The site on the MATH domain of Caenorhabditis elegans maternal effect lethal 26 posed a problem of hydrogen bonding and shape. It offered a β-strand bordered by polar and aromatic side chains, and a binder had to replace the water around these groups with partners of its own. The starting point was a 75-residue minibinder. All structures, and all judgements of whether an edit strengthened, weakened or preserved binding, were computed rather than measured.

Target sequence: KVQHTWTVKNFSHCYQEYLENFVYLQRGDEQLTWSIKIYPKGNGENNKDFVFLCLNRVINNNVKAGKIGFKSQFKLRTAENKDIEMRIHPNPSHSDYVSYIKRDVLFPQIMPRDMIIVNVEI

Starting binder: SPMGFRLAFSFRKNGLLIKVVLQPQVKDKDKNGEYYLWSLDIKASDGNETIEMFKAKTEKEALEKMKETLKVEFN

Folding the sequences together gives this model.
């Protein structure tokens, strides 16, 4: 079981297409890797009004099948540690897990602190 | 121009390995003129990471901001 906390301060200033972080789980001699991506201004030209949080299992070979059984828990929280409810994309085409929220809904919840906390438990 | 600047280093504190990266990300401007948007990335070996974005016009200003942040976080 692995927990990871990723805090982004001054989130409204994020210029990047996405921010990426990696979470690792050591299982004996095998290291399992997930990528967490935050898209502050959408993940495409038609999604600019949204913030996306994407989780992907990083695959080097055929290990993918053995890793689907892991239970993952994502939470997005304010600086006051209050949960931010995100919608879950039912059929993501390029990611293992996608959640999203409109910027107009997210930003009033995180201001004036302008901070988000991403908590991942695997 | 600060855009070529990148400072990366690590140290140990409280049983953790702390990795720090300070880097300008983009040149921009607001009503007060031109500035650079910097990132200060602090990653701990326990899996915790903080990224702070901030405005600074020069490398000196960015370095002072980094020093202040590290002093507050790690004494």
């Amino acid at each position: 079981k692995v927990q990871h906390t990723w805090t982004v301060k001054n989130f409204s200033h994020c210029y990047q297409e996405y921010l990426e972080n990696f979470v690792y789980l050591q299982r004996g001699d095998e290291q399992l890797t997930w990528s967490i991506k935050i898209y502050p201004k959408g993940n495409g030209e038609n999604n600019k009004d949204f913030v996306f949080l994407c989780l992907n299992r990083v695959i080097n070979n055929n290990v993918k099948a053995g890793k689907i059984g892991f239970k993952s828990q994502f939470k997005l929280r304010t600086a006051e540690n209050k949960d931010i409810e995100m919608r879950i994309h039912p059929n993501p085409s390029h990611s293992d897990y996608v959640s999203y929220i409109k910027r107009d809904v997210l930003f009033p919840q995180i201001m004036p602190r302008d901070m988000i906390i991403v908590n991942v438990e695997i | 121009s600060p855009m070529g600047f990148r400072l990366a280093f690590s140290f140990r504190k409280n049983g953790l390995l702390i990795k720090v990266v300070l880097q300008p990300q983009v040149k921009d401007k607001d009503k007060n003129g031109e500035y650079y948007l910097w990132s200060l990335d602090i990653k701990a070996s326990d899996g915790n990471e903080t990224i702070e974005m901030f405005k600074a016009k020069t490398e000196k200003e960015a370095l002072e901001k980094m020093k202040e942040t590290l002093k507050v976080e790690f004494n």

In the starting model, the binder's fourth strand, through positions 47 to 53, paired with the target from His4 to Asn10, while its second and third strands met the target's His13 and Tyr15. This design was the current lead at the outset. Unless stated otherwise, residues numbered up to 22 belong to the target and higher numbers to the binder.

## Variant 1

V26R, E49S, E52Y and M53H replaced valine and methionine lying against Tyr15, a glutamate touching Trp6 and Asn21, and another beside Lys9. The set was predicted to impair binding. No reliable pose emerged to show which edit was responsible.

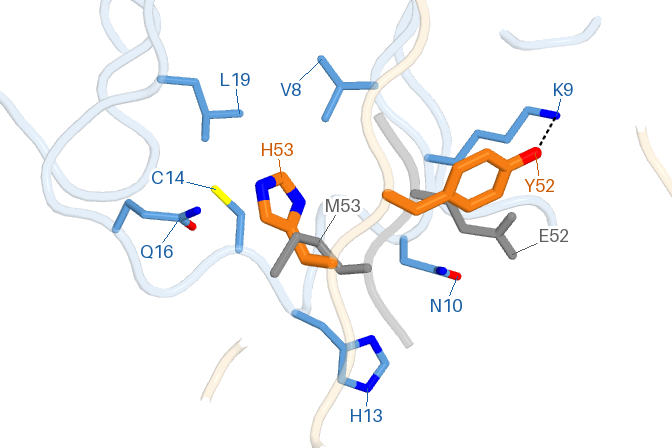
M53H and E52Y near the target's Lys9, His13 and Gln16, with old side chains gray, new ones orange and target residues blue. Dashes in these pictures mark polar contacts in a single prediction; the text goes by what most predictions agree on, which may be fewer bonds.

## Variant 2

Q25D and M53H altered two neighbours of Tyr15, one of which, Gln25, hydrogen-bonded to it. The pair was predicted to be slightly harmful. The placement was too uncertain to explain why.

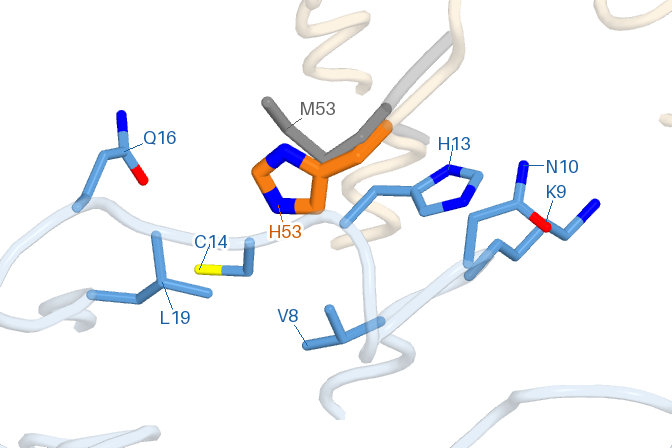
M53H beside the target's Val8, Cys14 and Gln16.

## Variant 3

G47L changed a glycine whose backbone bonded to His4, and I51E a strand-pairing isoleucine resting on Trp6. Binding was predicted to be impaired. The pose was unresolved, though a carboxylate could be costly to bury beside an indole ring.

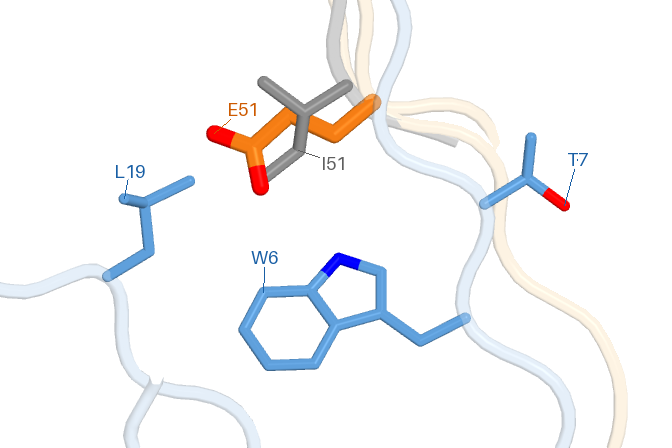
I51E with the target's Trp6, Thr7 and Leu19.

## Variant 4

V26Y, L37Y and M53Q replaced three nonpolar side chains around Tyr15, while E52Q neutralised a neighbour of Lys9. Together they were predicted to be harmful. No dependable model resulted, but added polarity may have suited the aromatic ring poorly.

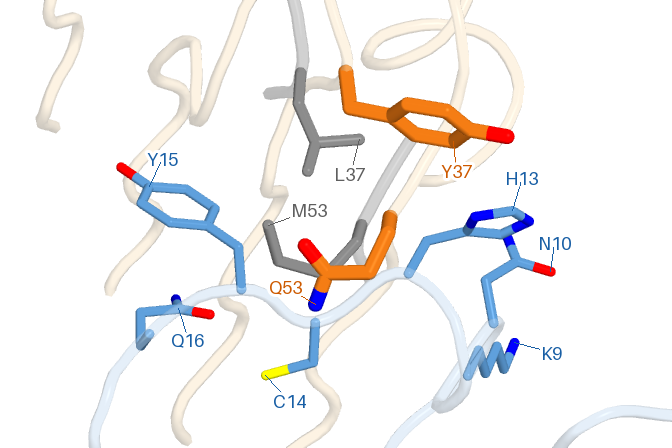
M53Q and L37Y near the target's His13, Cys14 and Tyr15.

## Variant 5

K43Q changed a third-strand lysine that grazed Asn21, and M53Y the methionine against Tyr15. The edits were predicted to be harmless but brought no gain, and were not kept. Gln43 hydrogen-bonded to Asn21, and Tyr53 spread across Val8, Asn10, His13, Cys14 and Gln16. Lost packing of Leu37 on Tyr15 and Ile51 on Trp6 may have offset this.

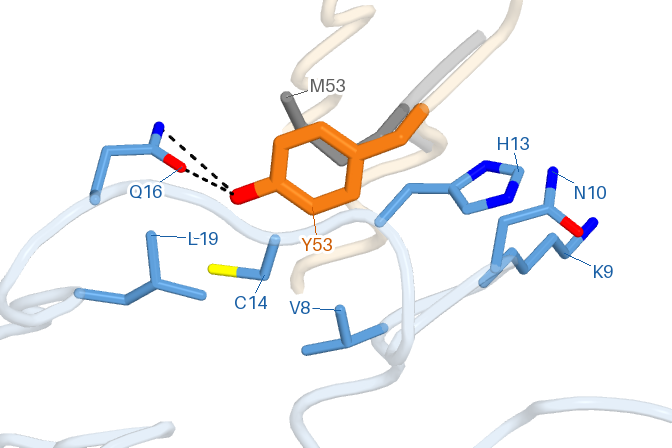
M53Y among the target's Val8, His13, Cys14 and Gln16.

## Variant 6

T50N and I51Q put amides in the pairing strand, where threonine had touched Thr7 and Lys9, and isoleucine Trp6. This was predicted to impair binding. No trustworthy pose was found; removing two β-branched residues, which favour extended backbone, may have loosened the strand.

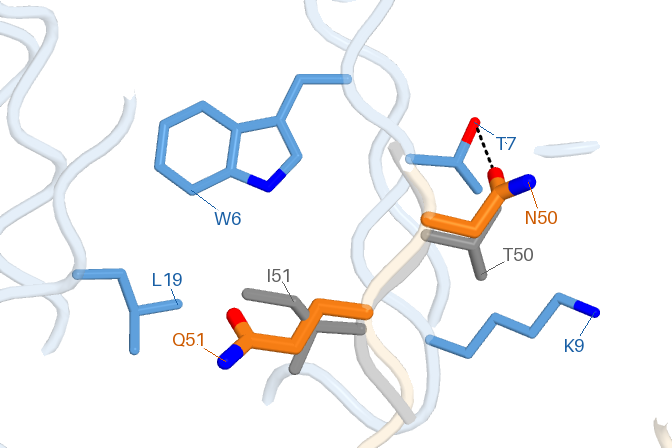
I51Q and T50N opposite the target's Trp6, Thr7 and Lys9.

## Variant 7

V26D and L37V altered contacts with Tyr15, E49Y those with Trp6 and Asn21, and E52N one with Lys9. The combination was predicted to be harmful. The binder's position was doubtful and offered no explanation.

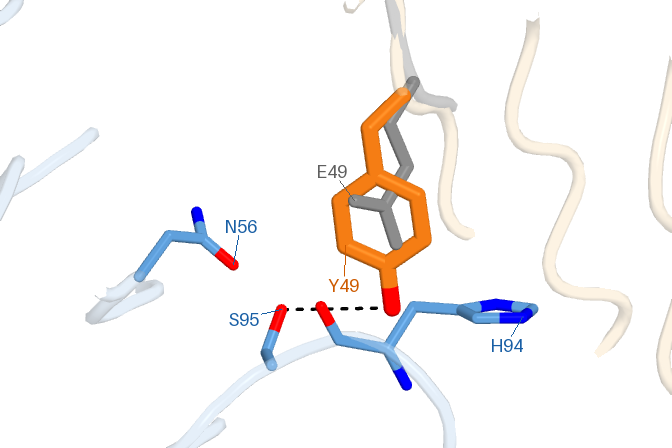
E49Y near the target's Asn56, His94 and Ser95, with the old binder laid onto the new pose.

## Variant 8

V26I, beside Tyr15, accompanied G47S, T50Y and I51W, at strand positions that had met His4, Trp6, Thr7 and Lys9. The prediction was impaired binding. Two large rings may have crowded the paired strands, although the model was too uncertain to show it.

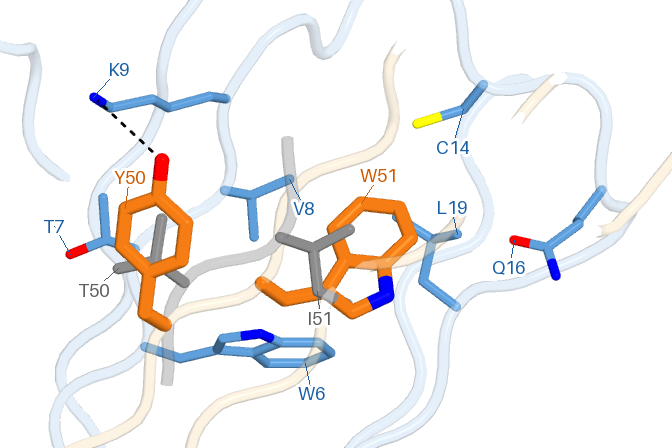
I51W and T50Y with the target's Trp6, Thr7, Lys9 and Leu19.

## Variant 9

D28E lengthened a second-strand residue with no lasting target contact, and E49S shortened the glutamate touching Trp6 and Asn21. The pair was predicted to improve binding greatly and became the current lead. Ser49 kept the backbone bonds to Thr5 and Thr7 and the hydrogen bond to Asn21, while positions 49 and 51 both left Trp6. A short polar residue may have fitted more easily, but no new contact explained the gain. E49S had also appeared in variant 1, so it did not guarantee improvement.

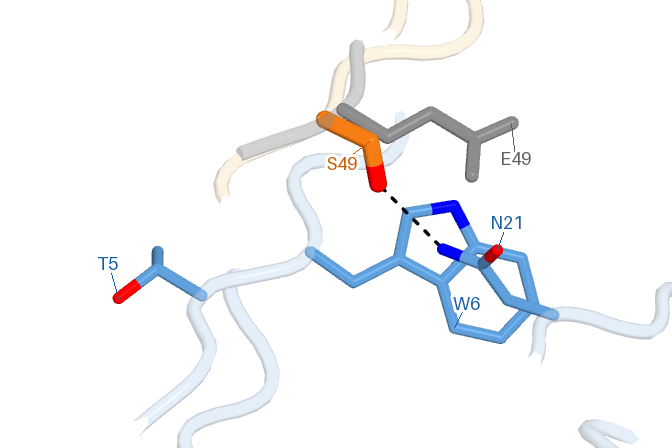
E49S beside the target's Thr5, Trp6 and Asn21.

## Variant 10

S49D replaced the serine bonded to Asn21, and M53F a methionine now lying against Cys14 and Gln16. These edits were predicted to be helpful and were carried forward. Asp49 hydrogen-bonded to both His4 and Asn21, Phe53 additionally reached Val8 and Leu19, and Gly47 gained a backbone bond to Thr5. The strand was plausibly secured by a polar anchor at one end and a hydrophobic one at the other.

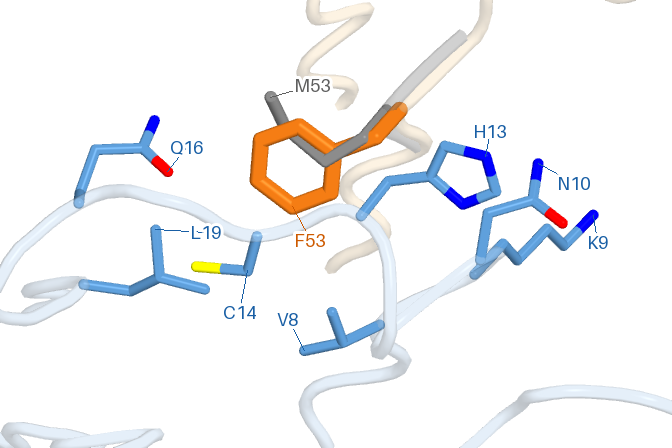
M53F among the target's Val8, Cys14, Gln16 and Leu19.

## Variant 11

D49Y and F53N changed both proposed anchors, alongside Q25I, where glutamine bonded to Tyr15 and Gln16, and G47T, opposite His4 and Thr5. Binding was predicted to be severely impaired. Ile25 made no hydrogen bonds to the target, Tyr49 lost those to His4 and Asn21, and Asn53 lost Val8, Leu19 and the pairing with Lys9. New bonds elsewhere apparently could not compensate.

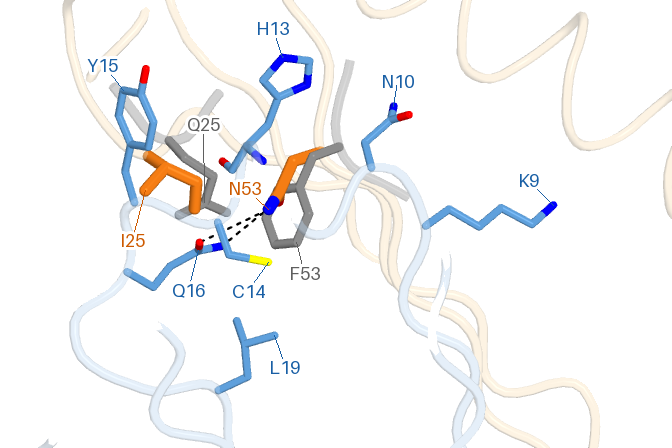
F53N and Q25I near the target's His13, Tyr15 and Gln16.

## Variant 12

I51Y and F53Y replaced two residues that touched Val8 and paired with Lys9. They were predicted to be very harmful. No credible pose remained. Since Tyr53 had been tolerated in variant 5, suspicion fell on bulk at position 51, or on the two rings together.

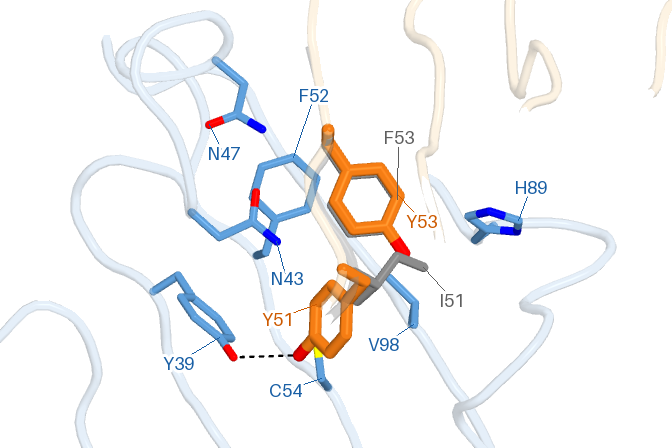
F53Y and I51Y near the target's Tyr39, Phe52 and His89, with the old binder laid onto the new pose.

## Variant 13

D49Y, T50N, I51Y and F53M rewrote most of the strand facing His4 to Asn10. A large impairment of binding was predicted. The contacts could not be established, but the result again fitted a dislike of large rings at position 51.

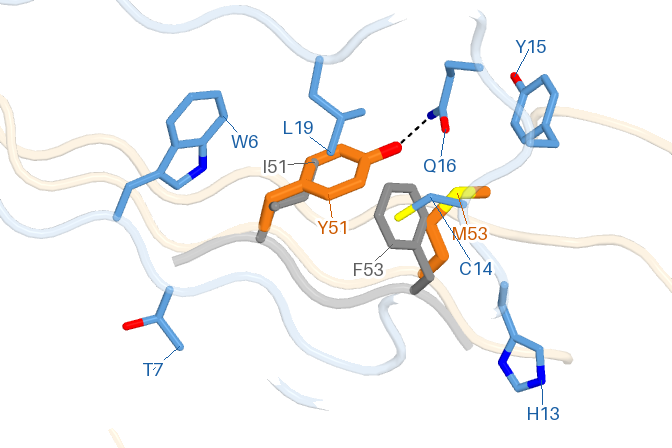
F53M and I51Y with the target's Trp6, Cys14 and Leu19.

## Variant 14

Q25V and L37H changed neighbours of Tyr15, while D49R and F53R replaced the partners of His4 and Leu19, respectively. The set was predicted to impair binding sharply. His37 hydrogen-bonded to Tyr15, but Val25 lost steady contact, Arg49 lost His4, and Arg53 gave up Val8, Leu19 and the Lys9 pairing. Long, positive side chains probably suited neither anchor.

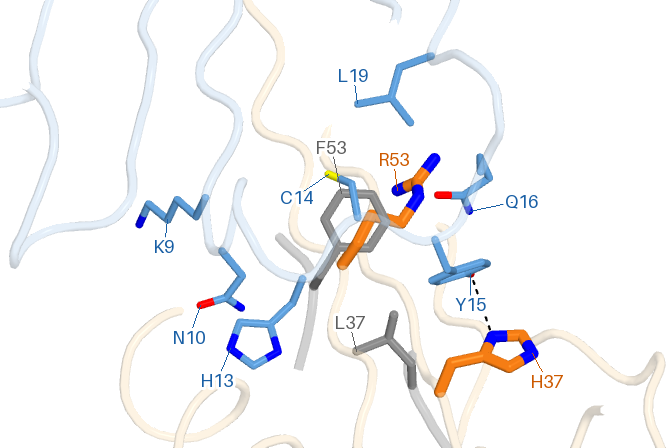
F53R and L37H near the target's Cys14, Tyr15 and Gln16.

## Variant 15

Q25T shortened the glutamine bonded to Tyr15 and Gln16, and T58N changed a loop residue without steady target contact. Predicted binding was essentially unchanged, and the current lead stayed. Thr25 merely rested against Gln16, suggesting that the glutamine's hydrogen bonds were dispensable.

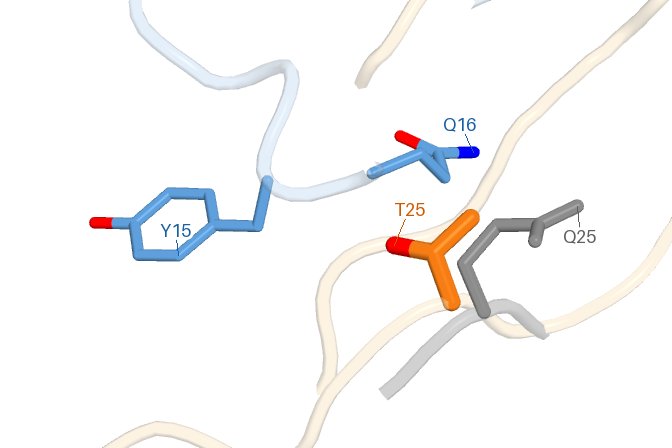
Q25T beside the target's Tyr15 and Gln16.

## Variant 16

L37W enlarged the leucine against His13 and Tyr15, and E52D shortened the glutamate along Lys9. The pair was predicted to be harmful. Trp37 added a hydrogen bond to Tyr15 and Asp52 one to Asn10, yet Phe53 lost Val8, Gln16 and its backbone bond to Lys9. Disturbing that anchor probably outweighed the additions.

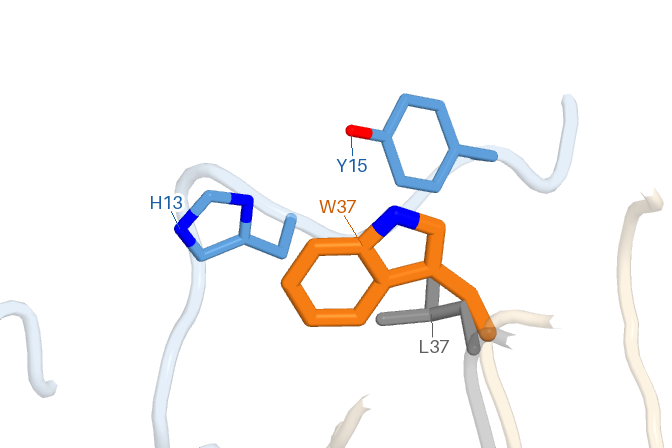
L37W with the target's His13 and Tyr15.

## Variant 17

Q25V replaced the partner of Tyr15 and Gln16, and E52Y the glutamate beside Lys9. This was predicted to impair binding greatly. Val25 touched only Gln16, and Tyr52 hydrogen-bonded to Lys9. Because similarly shaped threonine had been tolerated at position 25, losing negative charge near Lys9 was a plausible cause, though untested alone.

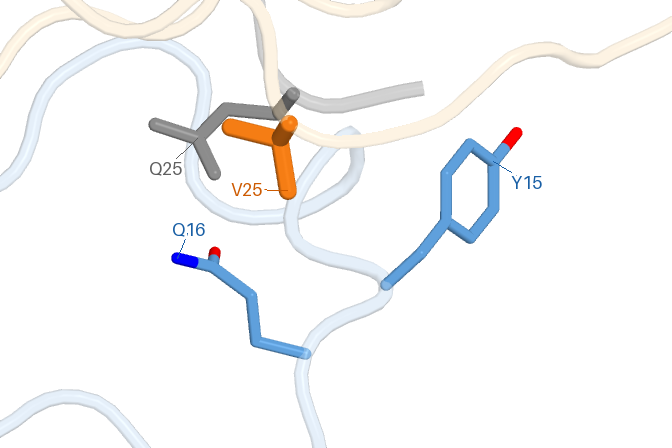
Q25V beside the target's Tyr15 and Gln16.

## Variant 18

P24A and E28L changed second-strand residues lacking stable target contacts, V26K the valine on Tyr15, and I51L the isoleucine against Val8. The set was predicted to be slightly helpful and became the current lead. Lys26 still lay on Tyr15, Leu51 kept its backbone pairing while reaching Leu19, and Phe53 gained His13. Better nonpolar fit may have contributed, but no edit could be credited individually.

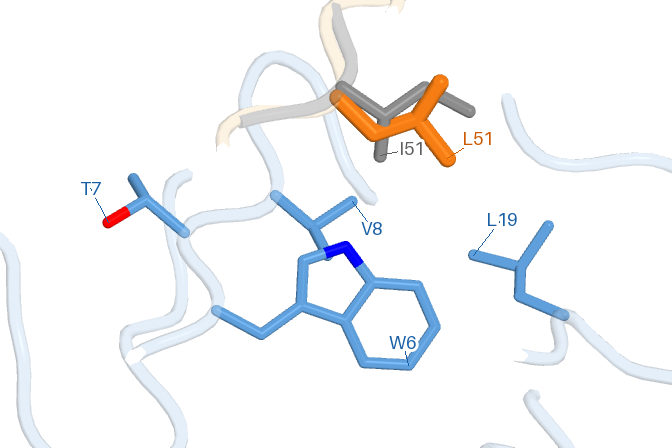
I51L among the target's Trp6, Val8 and Leu19.

## Variant 19

K26V and D49E restored starting residues where lysine touched Tyr15 and aspartate bonded to His4 and Asn21. The reversal was predicted to impair binding. Val26 and Glu49 kept those partners, but Phe53 and Lys55 lost His13. The longer acid may have shifted the strand, although an effect of position 26 could not be excluded.

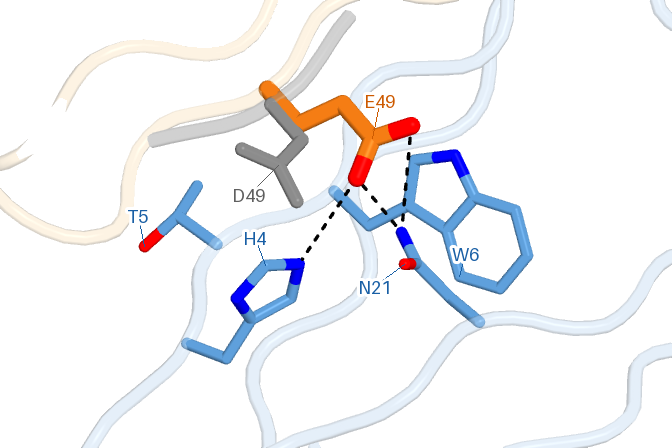
D49E with the target's His4, Trp6 and Asn21.

## The resulting design

Variant 18 was the best overall and was predicted to bind far better than the start, from which it differed by P24A, V26K, D28L, E49D, I51L and M53F.

Final binder: SPMGFRLAFSFRKNGLLIKVVLQAQKKLKDKNGEYYLWSLDIKASDGNDTLEFFKAKTEKEALEKMKETLKVEFN

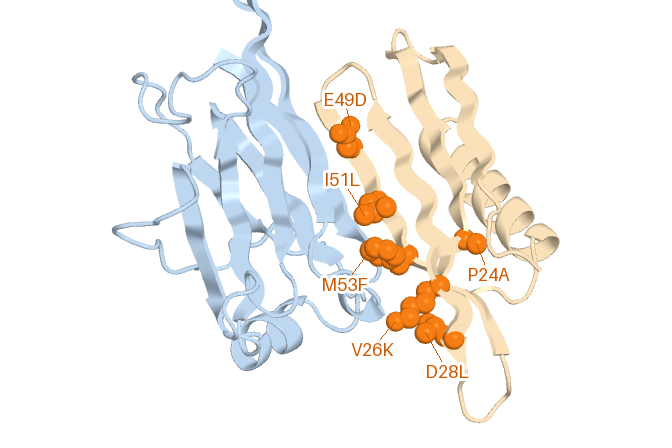
The whole final complex, with the target pale blue, the binder pale orange and side chains that differ from the start as orange spheres.

The predictions favoured a binder strand whose backbone paired with the target's Thr5, Thr7 and Lys9. Along it, they preferred a short polar residue at position 49, with aspartate reaching His4 and Asn21; a medium aliphatic residue at 51; and phenylalanine at 53, against Val8, Cys14 and Leu19. They also favoured keeping the binder's Glu52 near the target's Lys9, which formed a salt bridge with the binder's Glu73, and keeping Leu37 against the target's His13 and Tyr15. Binder positions 25 and 26 allowed some variation.

Predicted binding fell in variants with long or bulky replacements at 49, polar or aromatic residues at 51, or histidine, amides or arginine at 53. Because edits always came in groups, these preferences remained inferences. Their common theme was that extra hydrogen bonds did not appear to repay any disruption of strand pairing and nonpolar packing.